Researcher: The target is the competence type IV pilus minor pilin ComGF from Staphylococcus simulans, or possibly one domain of it: PLFKSVKTVNKHMDDASLCHYEFFAQDISREIKHIPIDKINVSNRRITLQEDSKQTAYIFSNRKIYKNINSRGNITLIQDISDFKVTKIDDKYLKVEMTLIENEEKYYKVLYL

The starting antibody Fv, each chain numbered sequentially: VH: EVQLVESGGGLVQPGGSLRLSCAASGFTYPIEVMHWVRQAPGKGLEWVGWIDAVIGKTDYADSVKGRFTISADTSKNTAYLQMNSLRAEDTAVYYCAREEGNNIYWGQGTLVTVSS VL: DIQMTQSPSSLSASVGDRVTITCRASQDIYSNLAWYQQKPGKAPKLLIYSADRLQSGVPSRFSGSGSGTDFTLTISSLQPEDFATYYCQQDYEPPYTFGQGTKVEIK

Predicted starting complex, target first:
């Protein structure tokens, strides 16, 4: 039917891209949950989590977010990101803003941590 | 009142070596990313290299690759630039620059002169 | 390596003038561009990061624009303290290259 064709022509994030975003969101939410805010260093280029024996970093570079633990390899969590902005709010929590690109369309995502 | 202080500059002959230090104080977090940038007398800025102490990686400009080595001692909040096989073209004021948050903080610079 | 080309290399302007300085990257760097001000004998000072974001403590007469390969720094009303050399730098990928600089002289 015509309405389904019109809705299909409207650009939506495909399931794979959405899954990668949700995995990233779930992963960082889990890692950050018990870390005091003063052990979290942030910029528009990275989020670094300091624990006694473990340093975890989420690094925005080359349109991708990589995860690194104790300087051991970079694991790509999500790609095709055109913008990444991280703000500490009231020294209590983080606001993470991202722009994802899929098929030349932009998708704005906000994550509170 | 964050502060970066470079030291170790001076006069050295071509082919010699010199080690610069960049001591950081007043920062909230341990060193993550530290850059070295140089400026020859009367010339523009030239990026020399960086260390990312979090991921354990360094990178260098082609003009210094193989001759210069950047390292950091995070327990002392200090970064180093080891310069070997120095050439007259390496004569410059050397700045260290440290990323923290969305800001970048600079030292005062230290002069390295490579001359016979 | 990504080449950064600034223009003009120098300019003279009067207090109150609108000044524009351009920077062109040899490839797409998206918004990964910073602008610095440097006065003689001093370390550079960050003015603009991420192409158009004003650093804290920098006067609002400074602004940045552009994305991709073409970028502009604008000083809306030049002041005597703006006599300096200005540099762009890409921070997309190493080596993090600077433009050649633009010297702004006050008439």

Modeller: All structures and outcomes here are computed predictions, with no measurement behind them.

Researcher: What does H:V54→S do?

Modeller: It ranks worse. Residues without a chain prefix are the target's: the valine, in CDR-H2, packs against Q55 and hydrogen-bonds to S71 through its backbone. Serine bonds to R46 and N74 instead, but the pose shifts and H:Y29 loses its hold on I40 and N41, which may be the cost.

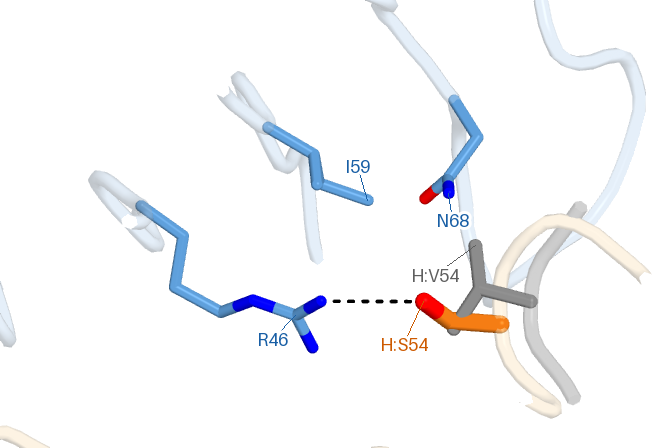
H:V54→S near R46, I59 and N68, with the old side chain gray, the new one orange and target residues blue. In every panel, a dashed line is a polar contact in that particular model; some don't hold up in repeat predictions, and the text doesn't count them.

Researcher: And H:D52→S + H:N102→T + L:R53→K?

Modeller: That ranks far worse, with no reliable pose. In the parent, H:D52 pairs with R46, H:N102 in CDR-H3 sits against S43 and N44, and L:R53 in CDR-L2 pairs with D83. Losing the aspartate's charge is a plausible cause, but the mutations aren't separated.

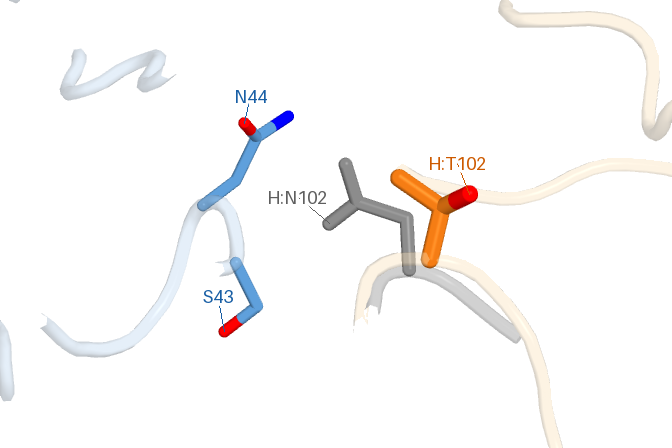
H:N102→T laid onto the parent's pose, beside S43 and N44.

Researcher: What about H:I55→L?

Modeller: The ranking is about the same, so the parent stays. Isoleucine touches N68, whereas leucine lies against I59, Y66 and N74 and makes a backbone hydrogen bond to N74. The pose shifts, costing H:Y29 its contact with I40 and H:E32 its bond to N41, so gains and losses seem to cancel.

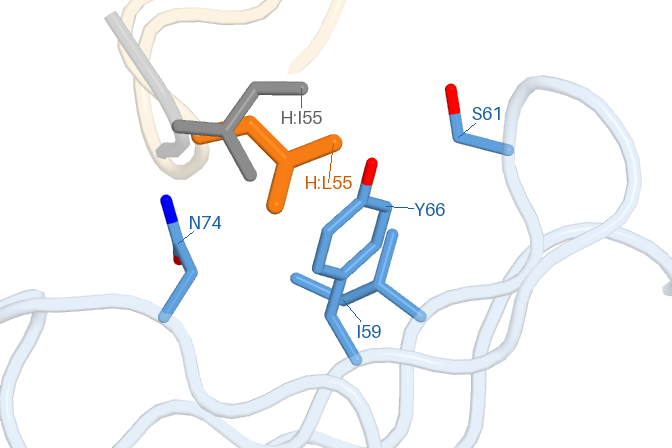
H:I55→L with I59, S61, Y66 and N74.

Researcher: Suppose it's H:I55→L + L:S31→G + L:N32→R.

Modeller: This ranks better and becomes the parent. Leucine repeats its contacts. Neither original CDR-L1 residue touches the target steadily, nor does the glycine. The arginine, however, forms a salt bridge with D83, packs against F60 and hydrogen-bonds to the backbones of N44 and F84. L:D28 also gains a salt bridge with K106. Since leucine alone is neutral, the light-chain pair probably supplies the gain, most likely through arginine's reach and charge.

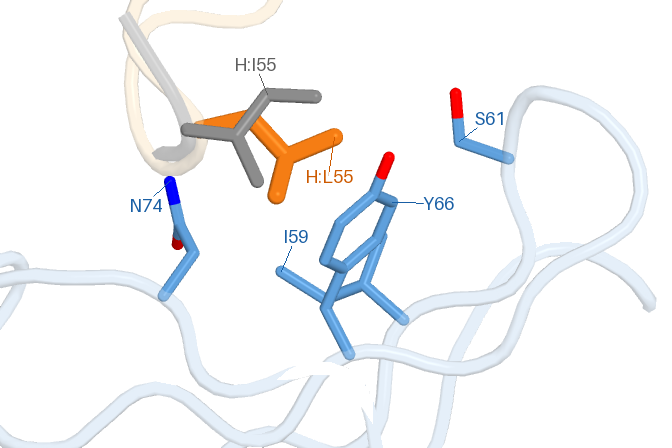
H:I55→L in the combined variant, with I59, S61, Y66 and N74.

Researcher: How does H:V54→T + L:Y30→F + L:S50→Y fare?

Modeller: Far worse than the parent. Threonine keeps valine's contact with I59 but trades N68 for R46. In CDR-L1, phenylalanine keeps tyrosine's contacts with S82 and K106 but swaps I101 for D83. In CDR-L2, the small serine bonded to N44 becomes a bulky ring against N44 and K85. Despite new hydrogen bonds, H:E99 stops packing against R45, and L:R32 sits near that like charge. No single culprit stands out.

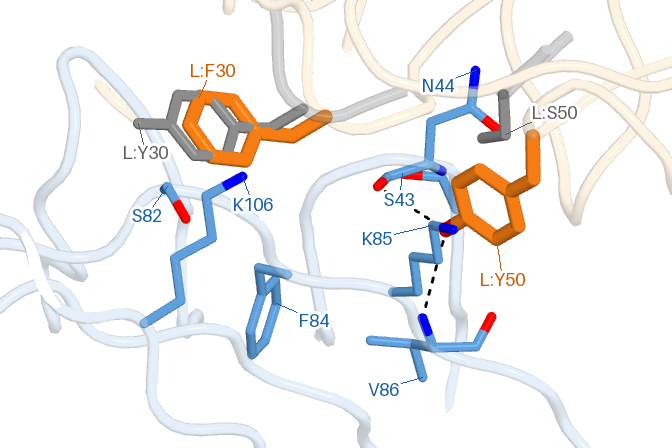
L:Y30→F and L:S50→Y among S43, N44, S82, F84, K85, V86 and K106.

Researcher: What does H:V54→S do on this parent?

Modeller: It leaves the ranking essentially level and isn't kept. Valine now packs against I59 and N68. Serine gives that up, retains the backbone bond to N68 and adds hydrogen bonds to N68 and S71, apparently a fair exchange. Unlike in the first round, the pose holds.

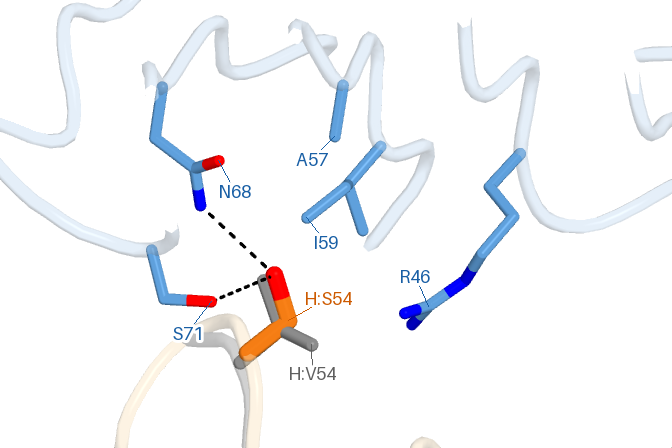
H:V54→S with R46, A57, I59, N68 and S71.

Researcher: Take H:V54→W + L:R32→M.

Modeller: The pair ranks far worse and yields no dependable pose. Tryptophan may be too large for valine's place by I59 and N68, while methionine cannot reproduce arginine's salt bridge or backbone-directed hydrogen bonds. Either could be responsible.

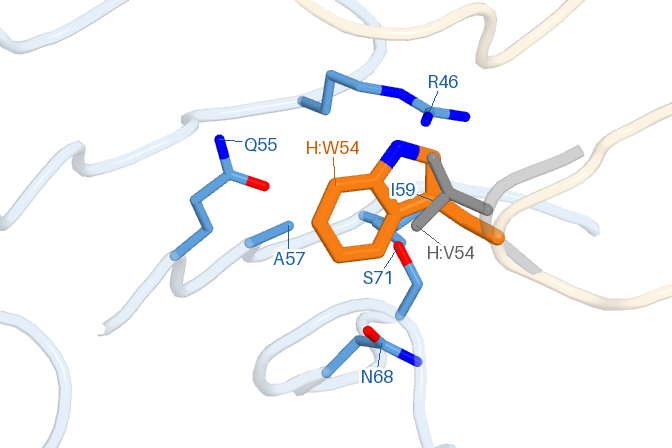
H:V54→W with R46, Q55, A57, I59, N68 and S71.

Researcher: What happens with L:Y96→L?

Modeller: It ranks better and is carried forward. Both tyrosine and leucine at this CDR-L3 position only graze R45. The other change, L:R32 coming close to R45, is hardly favorable, so the contacts don't explain the gain.

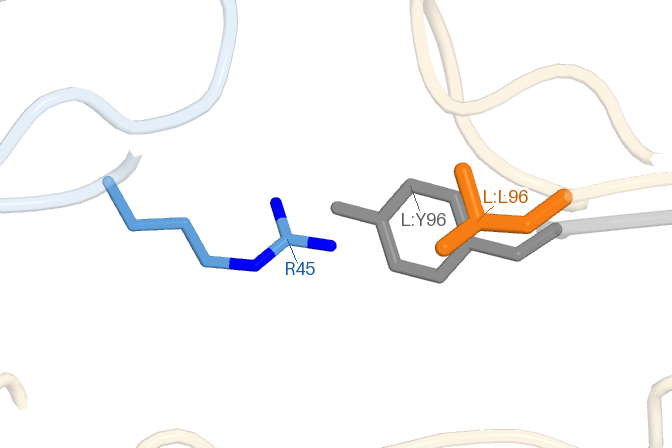
L:Y96→L beside R45.

Researcher: And H:K57→E + L:R32→N?

Modeller: Those rank far worse. Position H:57, in CDR-H2, only brushes the target around Y66 with either charge. Asparagine hydrogen-bonds to R45 and the S82 backbone, but arginine's links to D83, F60, N44 and F84 disappear. H:W50 and H:E99 also stop packing against R45. I suspect the lost arginine, though this round doesn't isolate it.

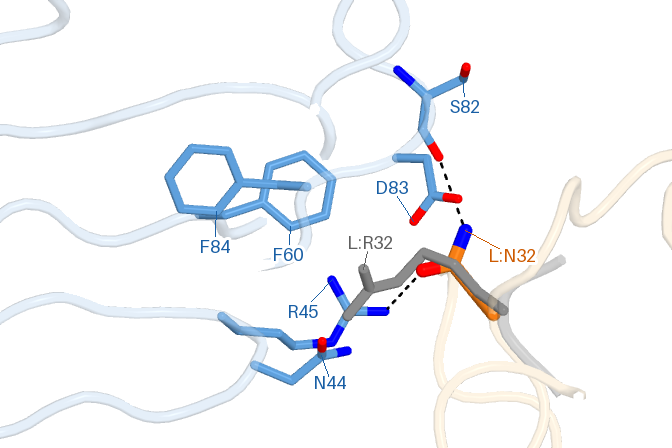
L:R32→N with N44, R45, F60, S82, D83 and F84.

Researcher: Where does H:Y29→F + H:L55→I + L:D91→G land?

Modeller: It ranks worse, with a shifted pose. In CDR-H1, phenylalanine packs along K39, I40 and N41 but lacks tyrosine's hydrogen bond to N41. Isoleucine returns to N68, leaving I59, Y66 and N74. Glycine in CDR-L3 removes a salt bridge with R45. H:E32 regains bonds to N41 and T48, which apparently cannot offset these losses.

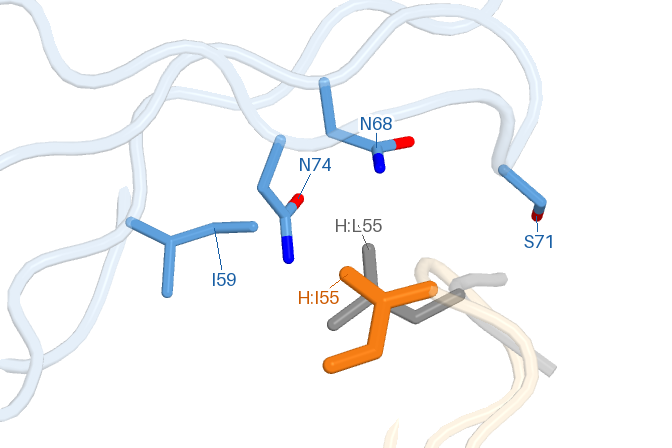
H:L55→I with I59, N68, S71 and N74.

Researcher: How about L:Y30→I + L:S50→I?

Modeller: The result ranks far worse. At L:30, isoleucine touches S82 and D83 but misses I101 and K106, which the tyrosine covers. At L:50, packing against N44 and K85 replaces the hydrogen bond to N44. L:R32 also loses its packing against D83. This largely polar patch may be poorly served by branched hydrocarbon side chains.

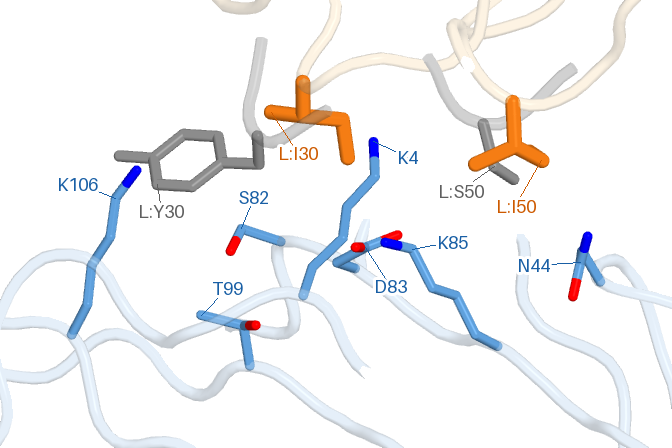
L:Y30→I and L:S50→I with K4, N44, S82, D83, K85, T99 and K106.

Researcher: What comes of H:W50→Q + H:V54→P + L:Y49→N?

Modeller: Against the parent, they rank far worse. The CDR-H2 tryptophan packs against R45, while glutamine makes no lasting contact. Proline only skims I59 and N68, where valine packs, and may distort the loop. Framework position L:49 hardly reaches N44 either way. Aromatic rings suit arginine's flat, charged group, so losing tryptophan could matter, but the blame can't be divided.

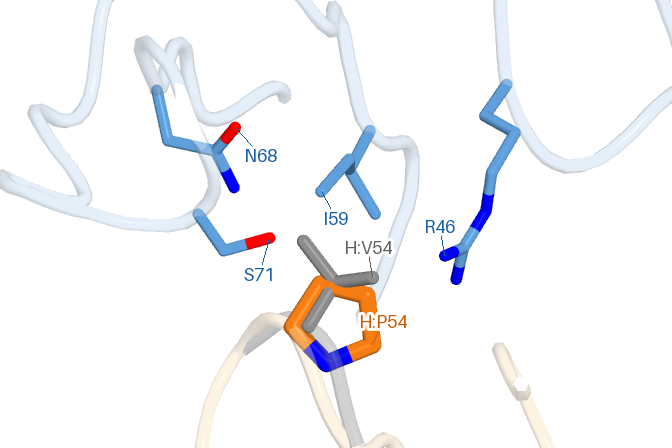
H:V54→P with R46, I59, N68 and S71.

Researcher: And H:E99→R + L:Y30→F?

Modeller: That combination ranks far worse, and no trustworthy pose emerges. The CDR-H3 glutamate forms a salt bridge with R45, so arginine there would probably be repelled. L:Y30, which lies against S82, I101 and K106, loses only its hydroxyl, but that mutation also appears in an earlier losing round and can't be cleared.

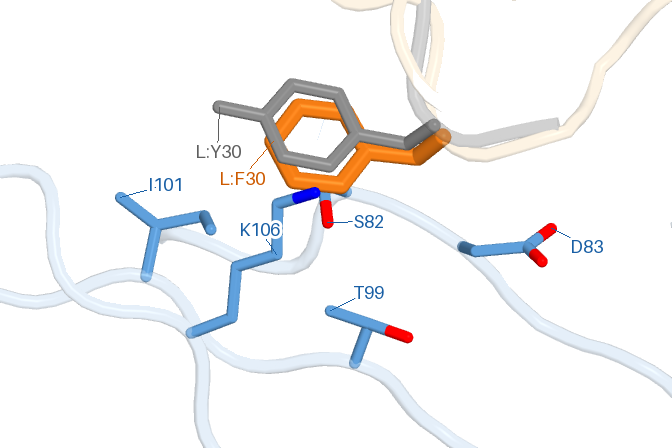
L:Y30→F laid onto the parent's pose, with S82, D83, T99, I101 and K106.

Researcher: What does L:R32→N do by itself?

Modeller: Even alone, it ranks far worse. Asparagine hydrogen-bonds to D83 and the S82 backbone, but loses the salt bridge, the packing against F60 and the bonds to the N44 and F84 backbones. This isolates the arginine's value: its length and charge appear to outweigh any repulsion from nearby R45.

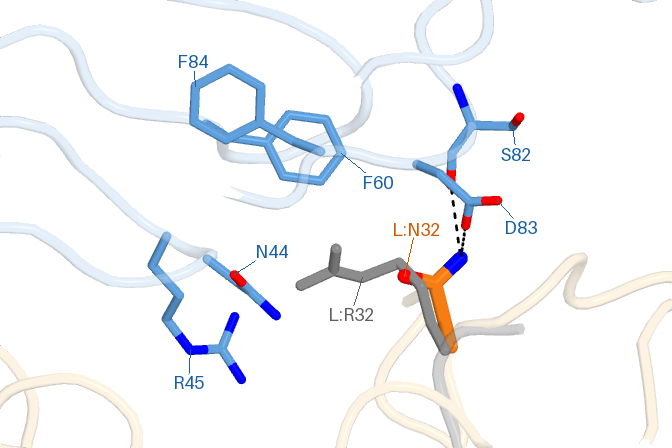
L:R32→N alone, with N44, R45, F60, S82, D83 and F84.

Researcher: What about H:V54→S + L:R53→T?

Modeller: The pair ranks better and is kept. Serine exchanges packing against I59 and N68 for hydrogen bonds to S71 and, through its own backbone, N68. L:R53, originally paired with D83, sits near the positive K85 in this parent, and threonine makes no stable contact. Relieving that repulsion is the likelier benefit, since serine alone is neutral on an earlier parent, but threonine is never tried alone.

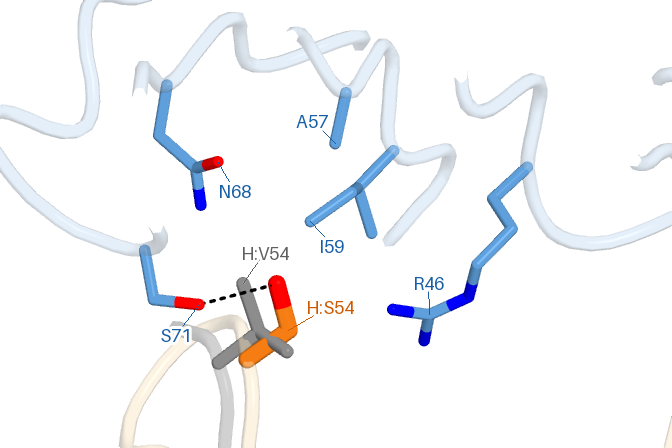
H:V54→S in the combined variant, with R46, A57, I59, N68 and S71.

Researcher: Which design is best overall?

Modeller: The one carrying H:V54→S + H:I55→L + L:S31→G + L:N32→R + L:R53→T + L:Y96→L. It ranks far better than the start, with a confidently predicted interface: VH: EVQLVESGGGLVQPGGSLRLSCAASGFTYPIEVMHWVRQAPGKGLEWVGWIDASLGKTDYADSVKGRFTISADTSKNTAYLQMNSLRAEDTAVYYCAREEGNNIYWGQGTLVTVSS VL: DIQMTQSPSSLSASVGDRVTITCRASQDIYGRLAWYQQKPGKAPKLLIYSADTLQSGVPSRFSGSGSGTDFTLTISSLQPEDFATYYCQQDYEPPLTFGQGTKVEIK

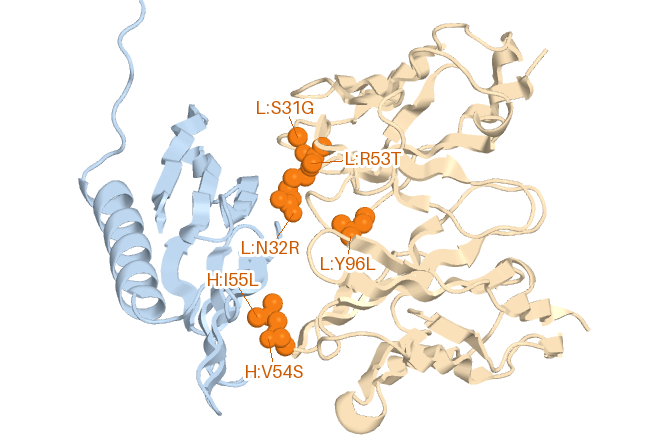
The final complex, with the target pale blue, the binder pale orange and side chains that differ from the start as orange spheres.

Researcher: So what does this target want from a binder?

Modeller: The predictions most clearly favor arginine at L:32, reaching D83, F60 and the N44 and F84 backbones. Elsewhere, the modelled interface answers positive charges with acids: H:E99 and L:D91 for R45, H:E32 and H:D52 for R46, L:E93 for R63 and L:D28 for K106. It keeps aromatics at H:W50 against R45, L:Y30 across S82, I101 and K106, and H:Y29 at N41, with polar L:S50 and H:N102 bonding to N44. Support for these comes from combined mutations or contacts alone.

In the final pose, H:54 suits a small serine or valine, and H:55 a leucine against I59 and Y66. Leucine is favored over tyrosine at L:96, for unclear reasons. The predictions argue against shortening L:R32 to asparagine and, less directly, against removing the acids facing R45 and R46, tryptophan or proline at H:54, bulk at L:50, and a positive charge beside K85.